Designing a minibinder against a PatA-like N-terminal domain

The site on this PatA-like N-terminal domain-containing protein from Leptolyngbyaceae posed a problem of mixed chemistry. Its helices presented leucine, methionine, isoleucine and phenylalanine, while nearby loops and strands carried both acidic and basic groups. A binder had to cover nonpolar surface while accommodating the charges around it.

The target sequence was: MNPEMTKLTHDLMALSQQRATGELVVRYKNEAVPAWKLYFYMGRLVYATGGSHSVRRWYRAIKQHCPDLLNSSWLNNANATEQPWEVDLLNQMVAQNLITTAQAKLITQSIVQEVMFALIEETVPDQSVETQCQNCPT

The starting binder, 70 residues long, was: MSPKEERKTAESLFKLIKVLADAFSDEGSKKQDKEFQLKFLKVGIRKAKKLGSKEAAEELEKEFYKVKNQ

A model of the two together, with the target as the first chain:
Amino acid sequence: MNPEMTKLTHDLMALSQQRATGELVVRYKNEAVPAWKLYFYMGRLVYATGGSHSVRRWYRAIKQHCPDLLNSSWLNNANATEQPWEVDLLNQMVAQNLITTAQAKLITQSIVQEVMFALIEETVPDQSVETQCQNCPT
Amino acid sequence: MSPKEERKTAESLFKLIKVLADAFSDEGSKKQDKEFQLKFLKVGIRKAKKLGSKEAAEELEKEFYKVKNQ
């Protein structure tokens, strides 16, 4: 084990190597900032959310990939019933033919990319972070 | 930053960037993957410069041009 590696990097490498499925919660020492949540399926990062600006990030992705829904009555009245709320809304939008599965993938990719960029900008290599993996193999 | 601290920063930042990009890399077309990888590396280069690690910036710049020339 590399003693200079951050806990976040170590946990990510382990999830990838074990092809784990689950949720990795990343929390920095500043408890006022909402945690990041990374979702893995078979070692792949399939979704990511959390942090301070999740709602703005969501609407930015909508504006980029399906702008006709921006300010629509459907989106203004939508209610998520499952977490993560963004994925639940995307599934509803696809099920109601408001977007295609290709558009849902593009929106998901934009959101995950923004979280990845934010993680790099806010994470220093030696920073103390608390991580918790839920539903991961032991 | 000392040379030892620069090396530690470079190794840690490079590994974090690679593990995140690799976990995400099965997405979409190869053109979109390349564009994302280049953008992600640019953010890493800015981070390395902000941290004062010349070694990290140089290593990430080498990786940037490797991906760009693929």

All structures and binding outcomes here were computed from models of the complex, and none was measured. Two binder helices faced the target. Each mutant was compared with the reference, meaning the best design so far, which at first was the starting binder.

The first mutant carried E11R in helix 1, and its predicted interface was far better than that of the reference. The glutamate had made no steady contact, and the arginine only grazed target E4, so relief of charge repulsion was a plausible cause. Elsewhere, some packing was lost, but binder L13 gained target T123, binder L20 gained target M116, and binder K39 formed a hydrogen bond to target Q113. This mutant became the reference.

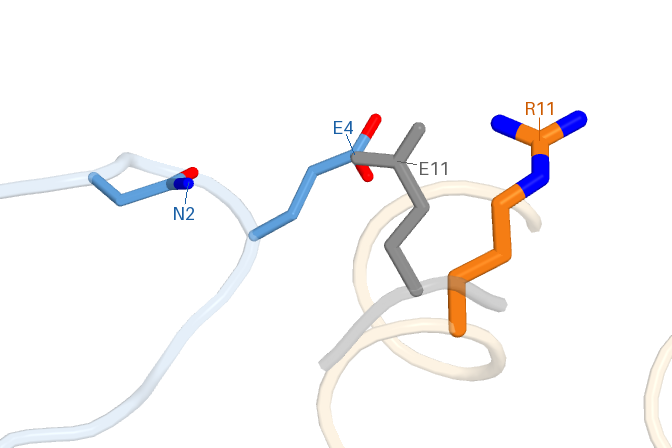
E11R is shown with the old side chain in gray, the new one in orange, and target N2 and E4 in blue. Throughout, dashed lines are the polar contacts of just the one model drawn; the text counts only contacts that most of the models share.

When T9I, R11E and K18T were put into helix 1, predicted affinity fell steeply. Binder T9 had rested against target D126, while K18 had no regular partner. The mutant could not be placed reliably, leaving no contacts to inspect. Restoring the acid near target E4 may have hurt, but the three effects could not be separated.

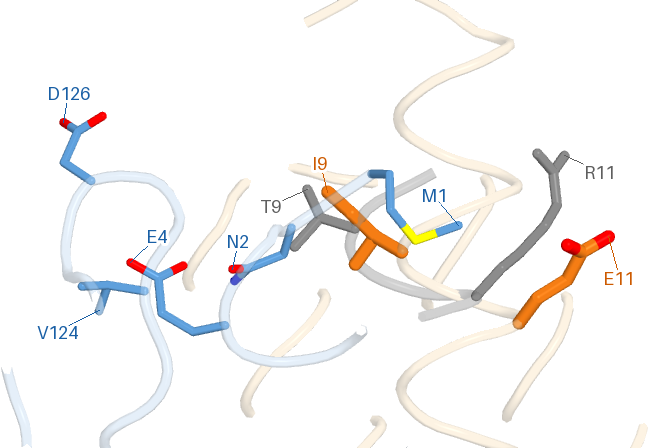
T9I and R11E are shown with target N2, E4, V124 and D126.

The computed affinity of the K15A and L20M mutant came out ahead of the reference. In helix 1, methionine kept the leucine's contacts with target M116 and I120 and exchanged target L12 for L119, perhaps because its flexible chain fitted that nonpolar patch better. Alanine gave up the lysine's salt bridge to target E4, but binder R11 formed one instead. Both swaps were carried forward, their separate contributions unknown.

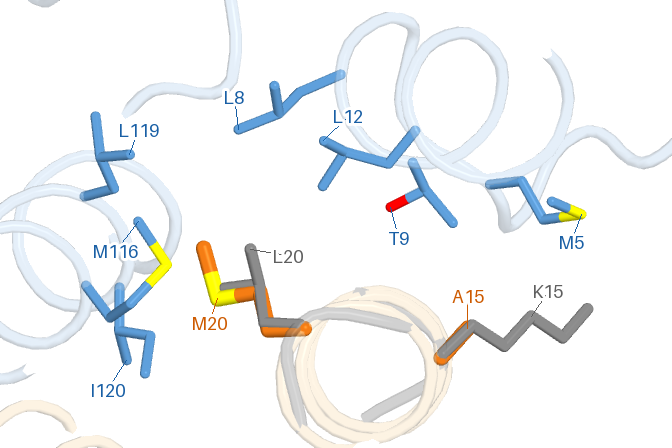
L20M and K15A are shown with target T9, L12, M116, L119 and I120.

Bearing S12N, A15L and A48S, the binder was predicted to bind far less strongly. Binder S12 had leaned on target E4, while A15 and the helix 2 residue A48 had brushed target T9 and V124, respectively. Larger side chains might have crowded these spots, but no dependable model of the complex emerged to show it.

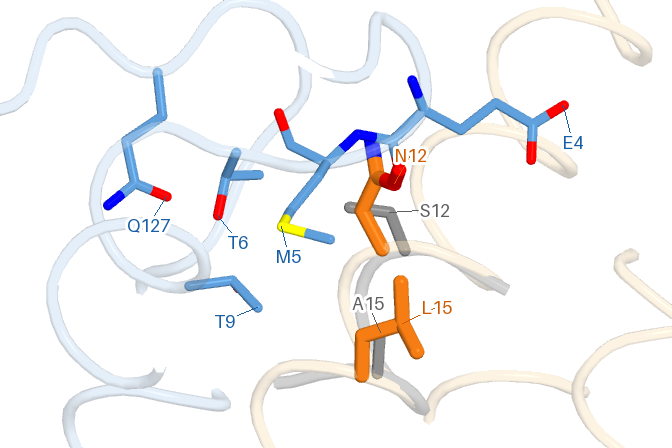
S12N and A15L appear with target E4, M5, T6 and T9.

Next came S12R and V19T, and the modelled outcome was a large decline. Arginine kept the contact with target E4, reached target T6 and hydrogen-bonded to the backbone of target P3. Threonine sat against target L12 and M13 as valine had, possibly at the cost of burying a hydroxyl. Binder L13 and L16 also lost their packing against target T123.

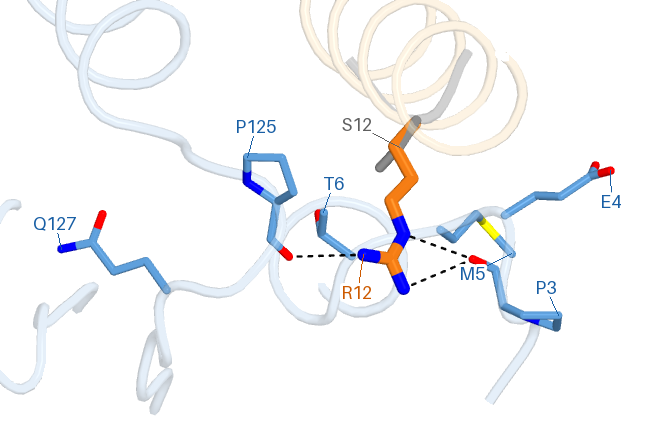
S12R is shown with target P3, E4, M5 and T6.

With V19Y, D22Y and F40Y, the predicted interface was far worse than the reference's. Binder V19 had covered target L12 and M13, D22 had skimmed target S16 and R44, and F40 in helix 2 had lain across target M116, F117 and I120. The mutant's placement was uncertain, so excess bulk or polarity at these snug positions was only a likely explanation.

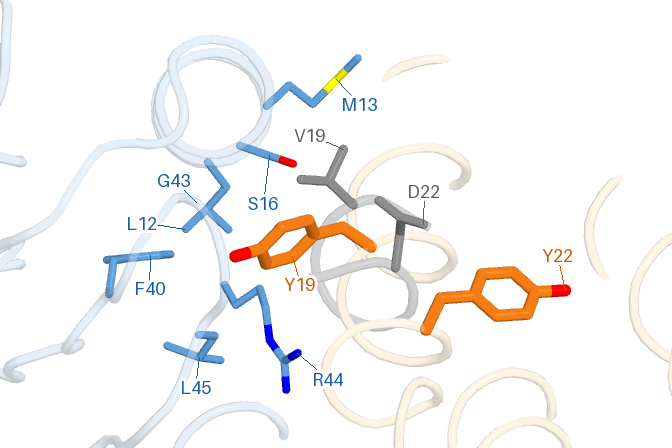
V19Y and D22Y appear with target L12, M13, S16 and R44.

When A23K alone was put into helix 1, expected affinity dropped sharply. The alanine had made a backbone-to-backbone hydrogen bond with L45 in a target strand, and the lysine mutant found no convincing binding arrangement. A long, positive side chain probably suited neither the nonpolar surface there nor the neighbouring target R44.

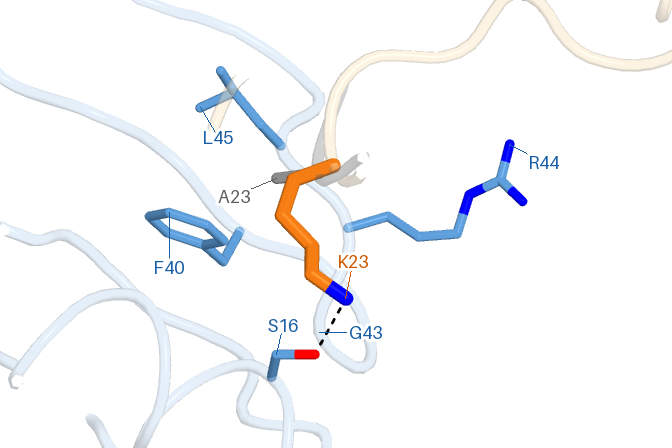
A23K is shown with target S16, F40, R44 and L45.

The predicted affinity of the S12R, V19S and D26N mutant came out far behind. Binder S12 had touched target E4, and the loop residue D26 had lightly met target R44. The new contacts could not be trusted, but serine would have offered target L12 and M13 less nonpolar surface than valine, and asparagine removed a potentially helpful charge.

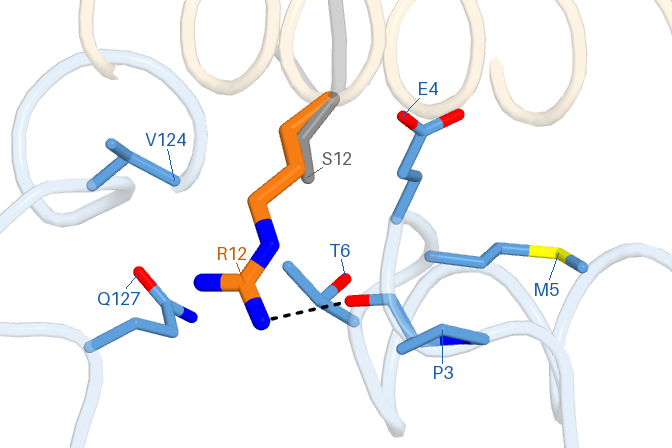
S12R appears with target P3, E4, T6 and V124.

Carrying S12R, M20I and E27P, the binder was modelled to bind less strongly. The arginine added contacts, including a salt bridge to target D126. However, isoleucine held only target M116, where methionine had also reached L119 and I120. Proline in the binder loop traded a salt bridge with target R19 for packing against target R44. These losses apparently outweighed the gains.

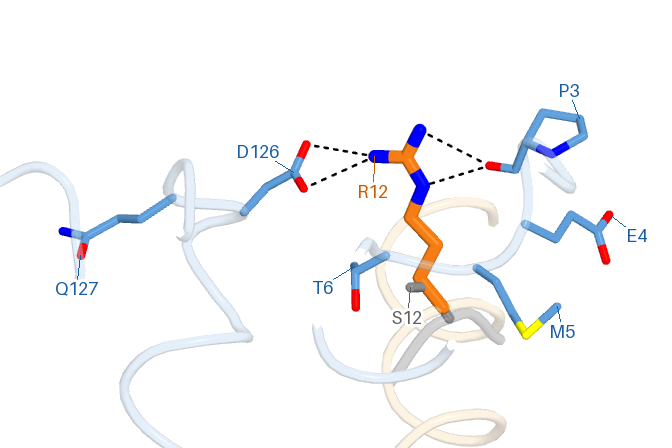
S12R is shown with target P3, E4, T6 and D126.

The swaps L13S and F24Q were made in helix 1, and predicted binding declined greatly. Binder L13 had nestled against target I120 and T123, and F24 against target Q109 and V112. Both swaps replaced nonpolar side chains with polar ones, which plausibly explained why no reliable complex resulted.

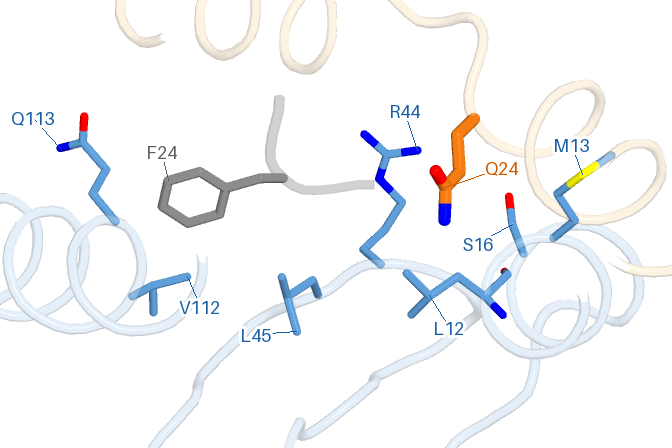
F24Q, overlaid on the reference pose, is shown with target L45, V112 and Q113.

The computed interface for R11E, S12P and M20L was far poorer than the reference's. Glutamate lost the salt bridge to target E4. Proline, which tends to disrupt helices, also left E4 and only grazed target T6. Leucine contacted target L12 in place of M116, L119 and I120. Other binder residues picked up M116 and I120, but evidently did not compensate.

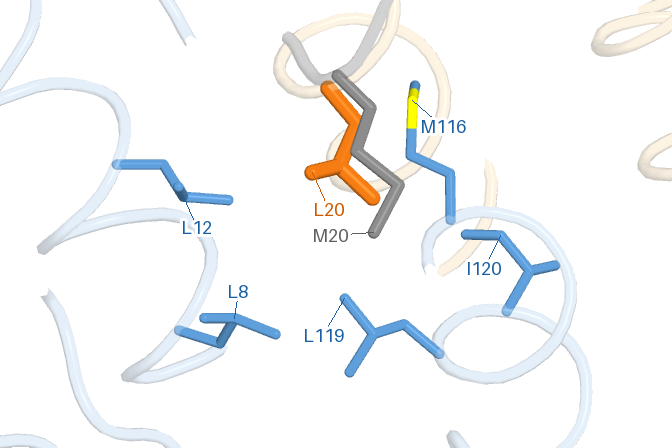
M20L appears with target L8, L12, M116, L119 and I120.

When K8E was put into helix 1, predicted affinity fell a long way. The lysine had no lasting target contact and the mutant had no trustworthy pose, so contacts did not explain the result. One possibility was longer-range repulsion between the new glutamate and target E4.

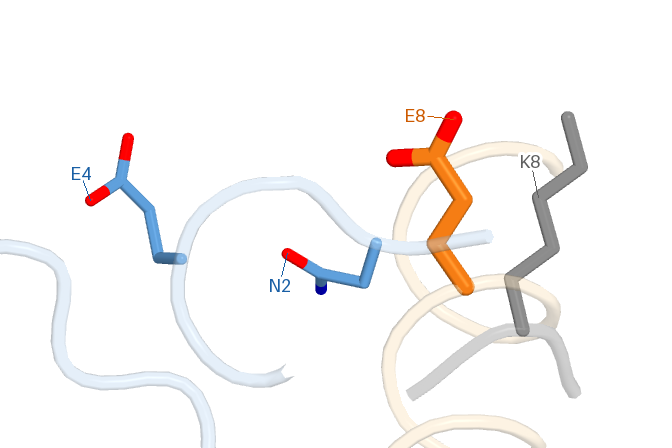
K8E is shown with target N2 and E4.

The modelled affinity of the S12I and F24Y mutant finished far behind the reference. Isoleucine met target T6 instead of E4. Tyrosine kept target Q109 and V112, added Q113 and M116, and hydrogen-bonded to Q113. Yet the binder shifted, separating its L16 from target T123, its M20 from target I120 and its E27 from target R19. The local gains seemed to come at the expense of the overall fit.

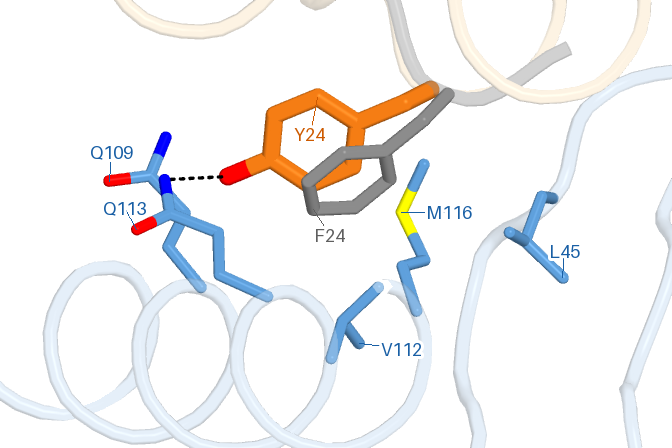
F24Y appears with target Q109, V112, Q113 and M116.

Bearing L16V, K39W and G44Y, the binder was expected to bind much more weakly. Binder L16 had packed against target L8, T9 and T123. In helix 2, K39 had hydrogen-bonded to target Q113, and G44 had lain just within reach of target I120 and V124. No credible pose was found, though shortening one side chain and adding two large rings could have spoiled the fit.

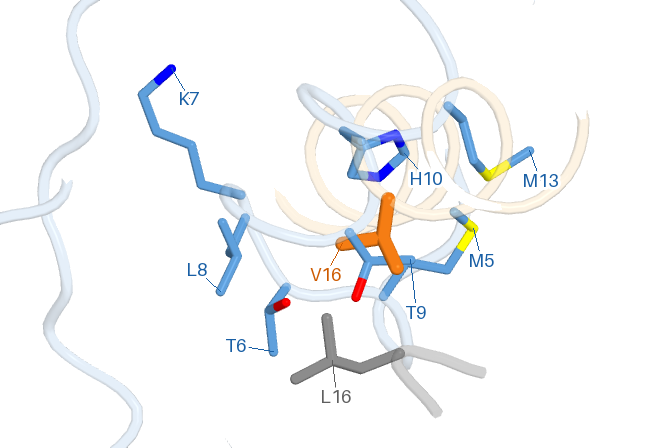
L16V, overlaid on the reference pose, is shown with target M5, L8, T9 and M13.

The swaps S12R, A23I and F36Y were then made, and the predicted outcome was an improvement. Arginine kept target E4, added target T6 and formed a salt bridge with target D126. Where alanine had offered a backbone hydrogen bond, isoleucine packed against target L12, F40 and L45. Tyrosine in helix 2 only brushed target Q113, as phenylalanine had. Since S12R had also appeared in weaker mutants, filling the nonpolar patch was an attractive explanation, but no mutant isolated it. All three swaps entered the reference.

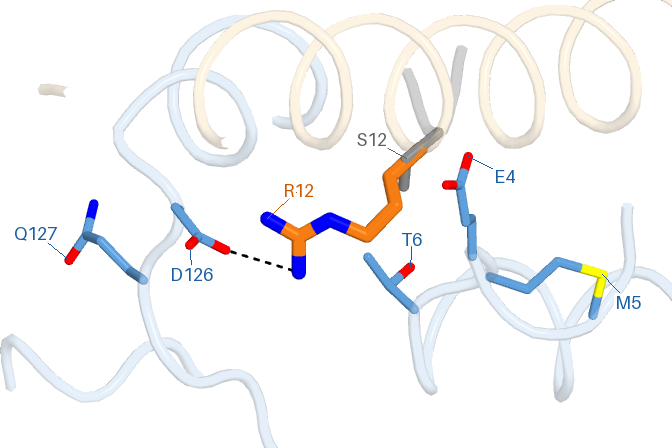
S12R is shown with target E4, T6 and D126.

With V19T alone, the predicted interface was worse than that of the new reference. Threonine still touched target L12 and M13. Because it is close to valine in shape, the polar hydroxyl was the likely liability. Contacts also changed elsewhere, including loss of the salt bridge between binder R12 and target D126.

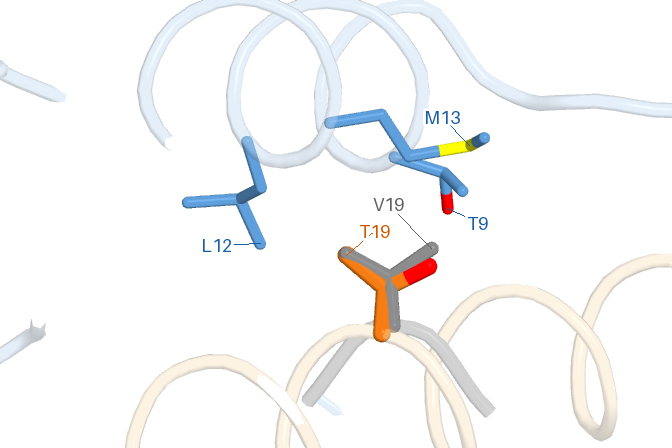
V19T appears with target T9, L12 and M13.

When L16K was put into helix 1, computed affinity fell drastically. The leucine had sat among target L8, T9 and T123, and the lysine mutant could not be positioned with confidence. Burying a charge there without an acidic partner was probably too costly.

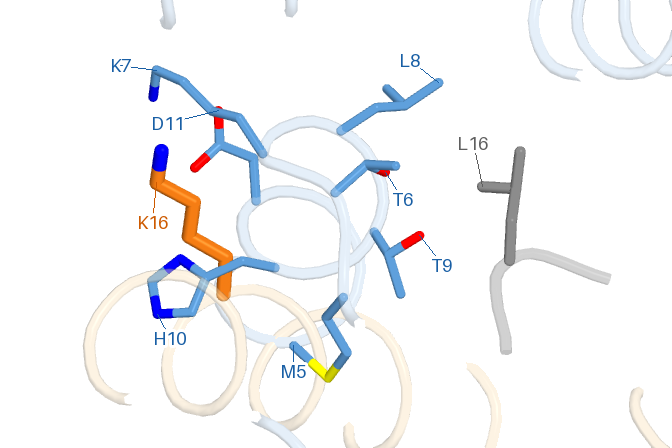
L16K, overlaid on the reference pose, is shown with target M5, K7, L8 and T9.

The best design overall carried E11R, S12R, K15A, L20M, A23I and F36Y. It was predicted to bind far better than the starting binder, with a confidently modelled interface.

Its sequence was: MSPKEERKTARRLFALIKVMADIFSDEGSKKQDKEYQLKFLKVGIRKAKKLGSKEAAEELEKEFYKVKNQ

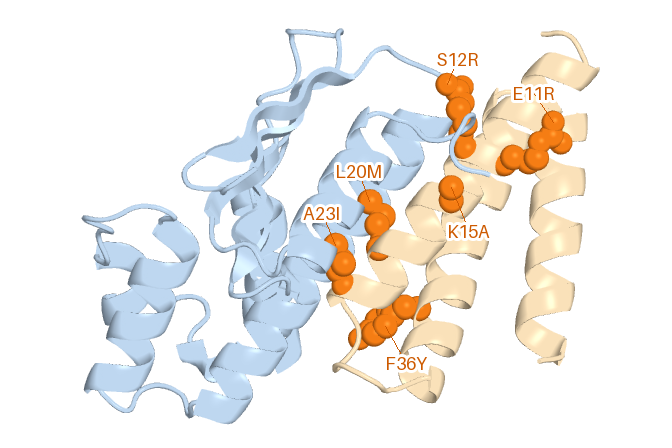
The final complex is shown with the target in pale blue, the binder in pale orange, and side chains that differ from the start as orange spheres.

For this target, the predictions favored a continuous nonpolar face on binder helix 1, formed by L13, L16, I17, V19, M20, I23 and F24. Methionine at position 20 spanned target M116, L119 and I120, and isoleucine at 23 reached target L12, F40 and L45. On helix 2, binder F40, V43 and L51 extended the nonpolar surface and K39 hydrogen-bonded to target Q113, although none of these was tested alone.

Around that core, the predictions favored complementary charges: binder arginines at 11 and 12 for target E4 and D126, and a glutamate at 27 for target R19. Single swaps argued against glutamate at binder positions 8 and 11, lysine at 16 and 23, and a polar side chain at 19. Combined swaps suggested, less firmly, avoiding polar replacements at 13 and 24 and new aromatic bulk where the fit was already close.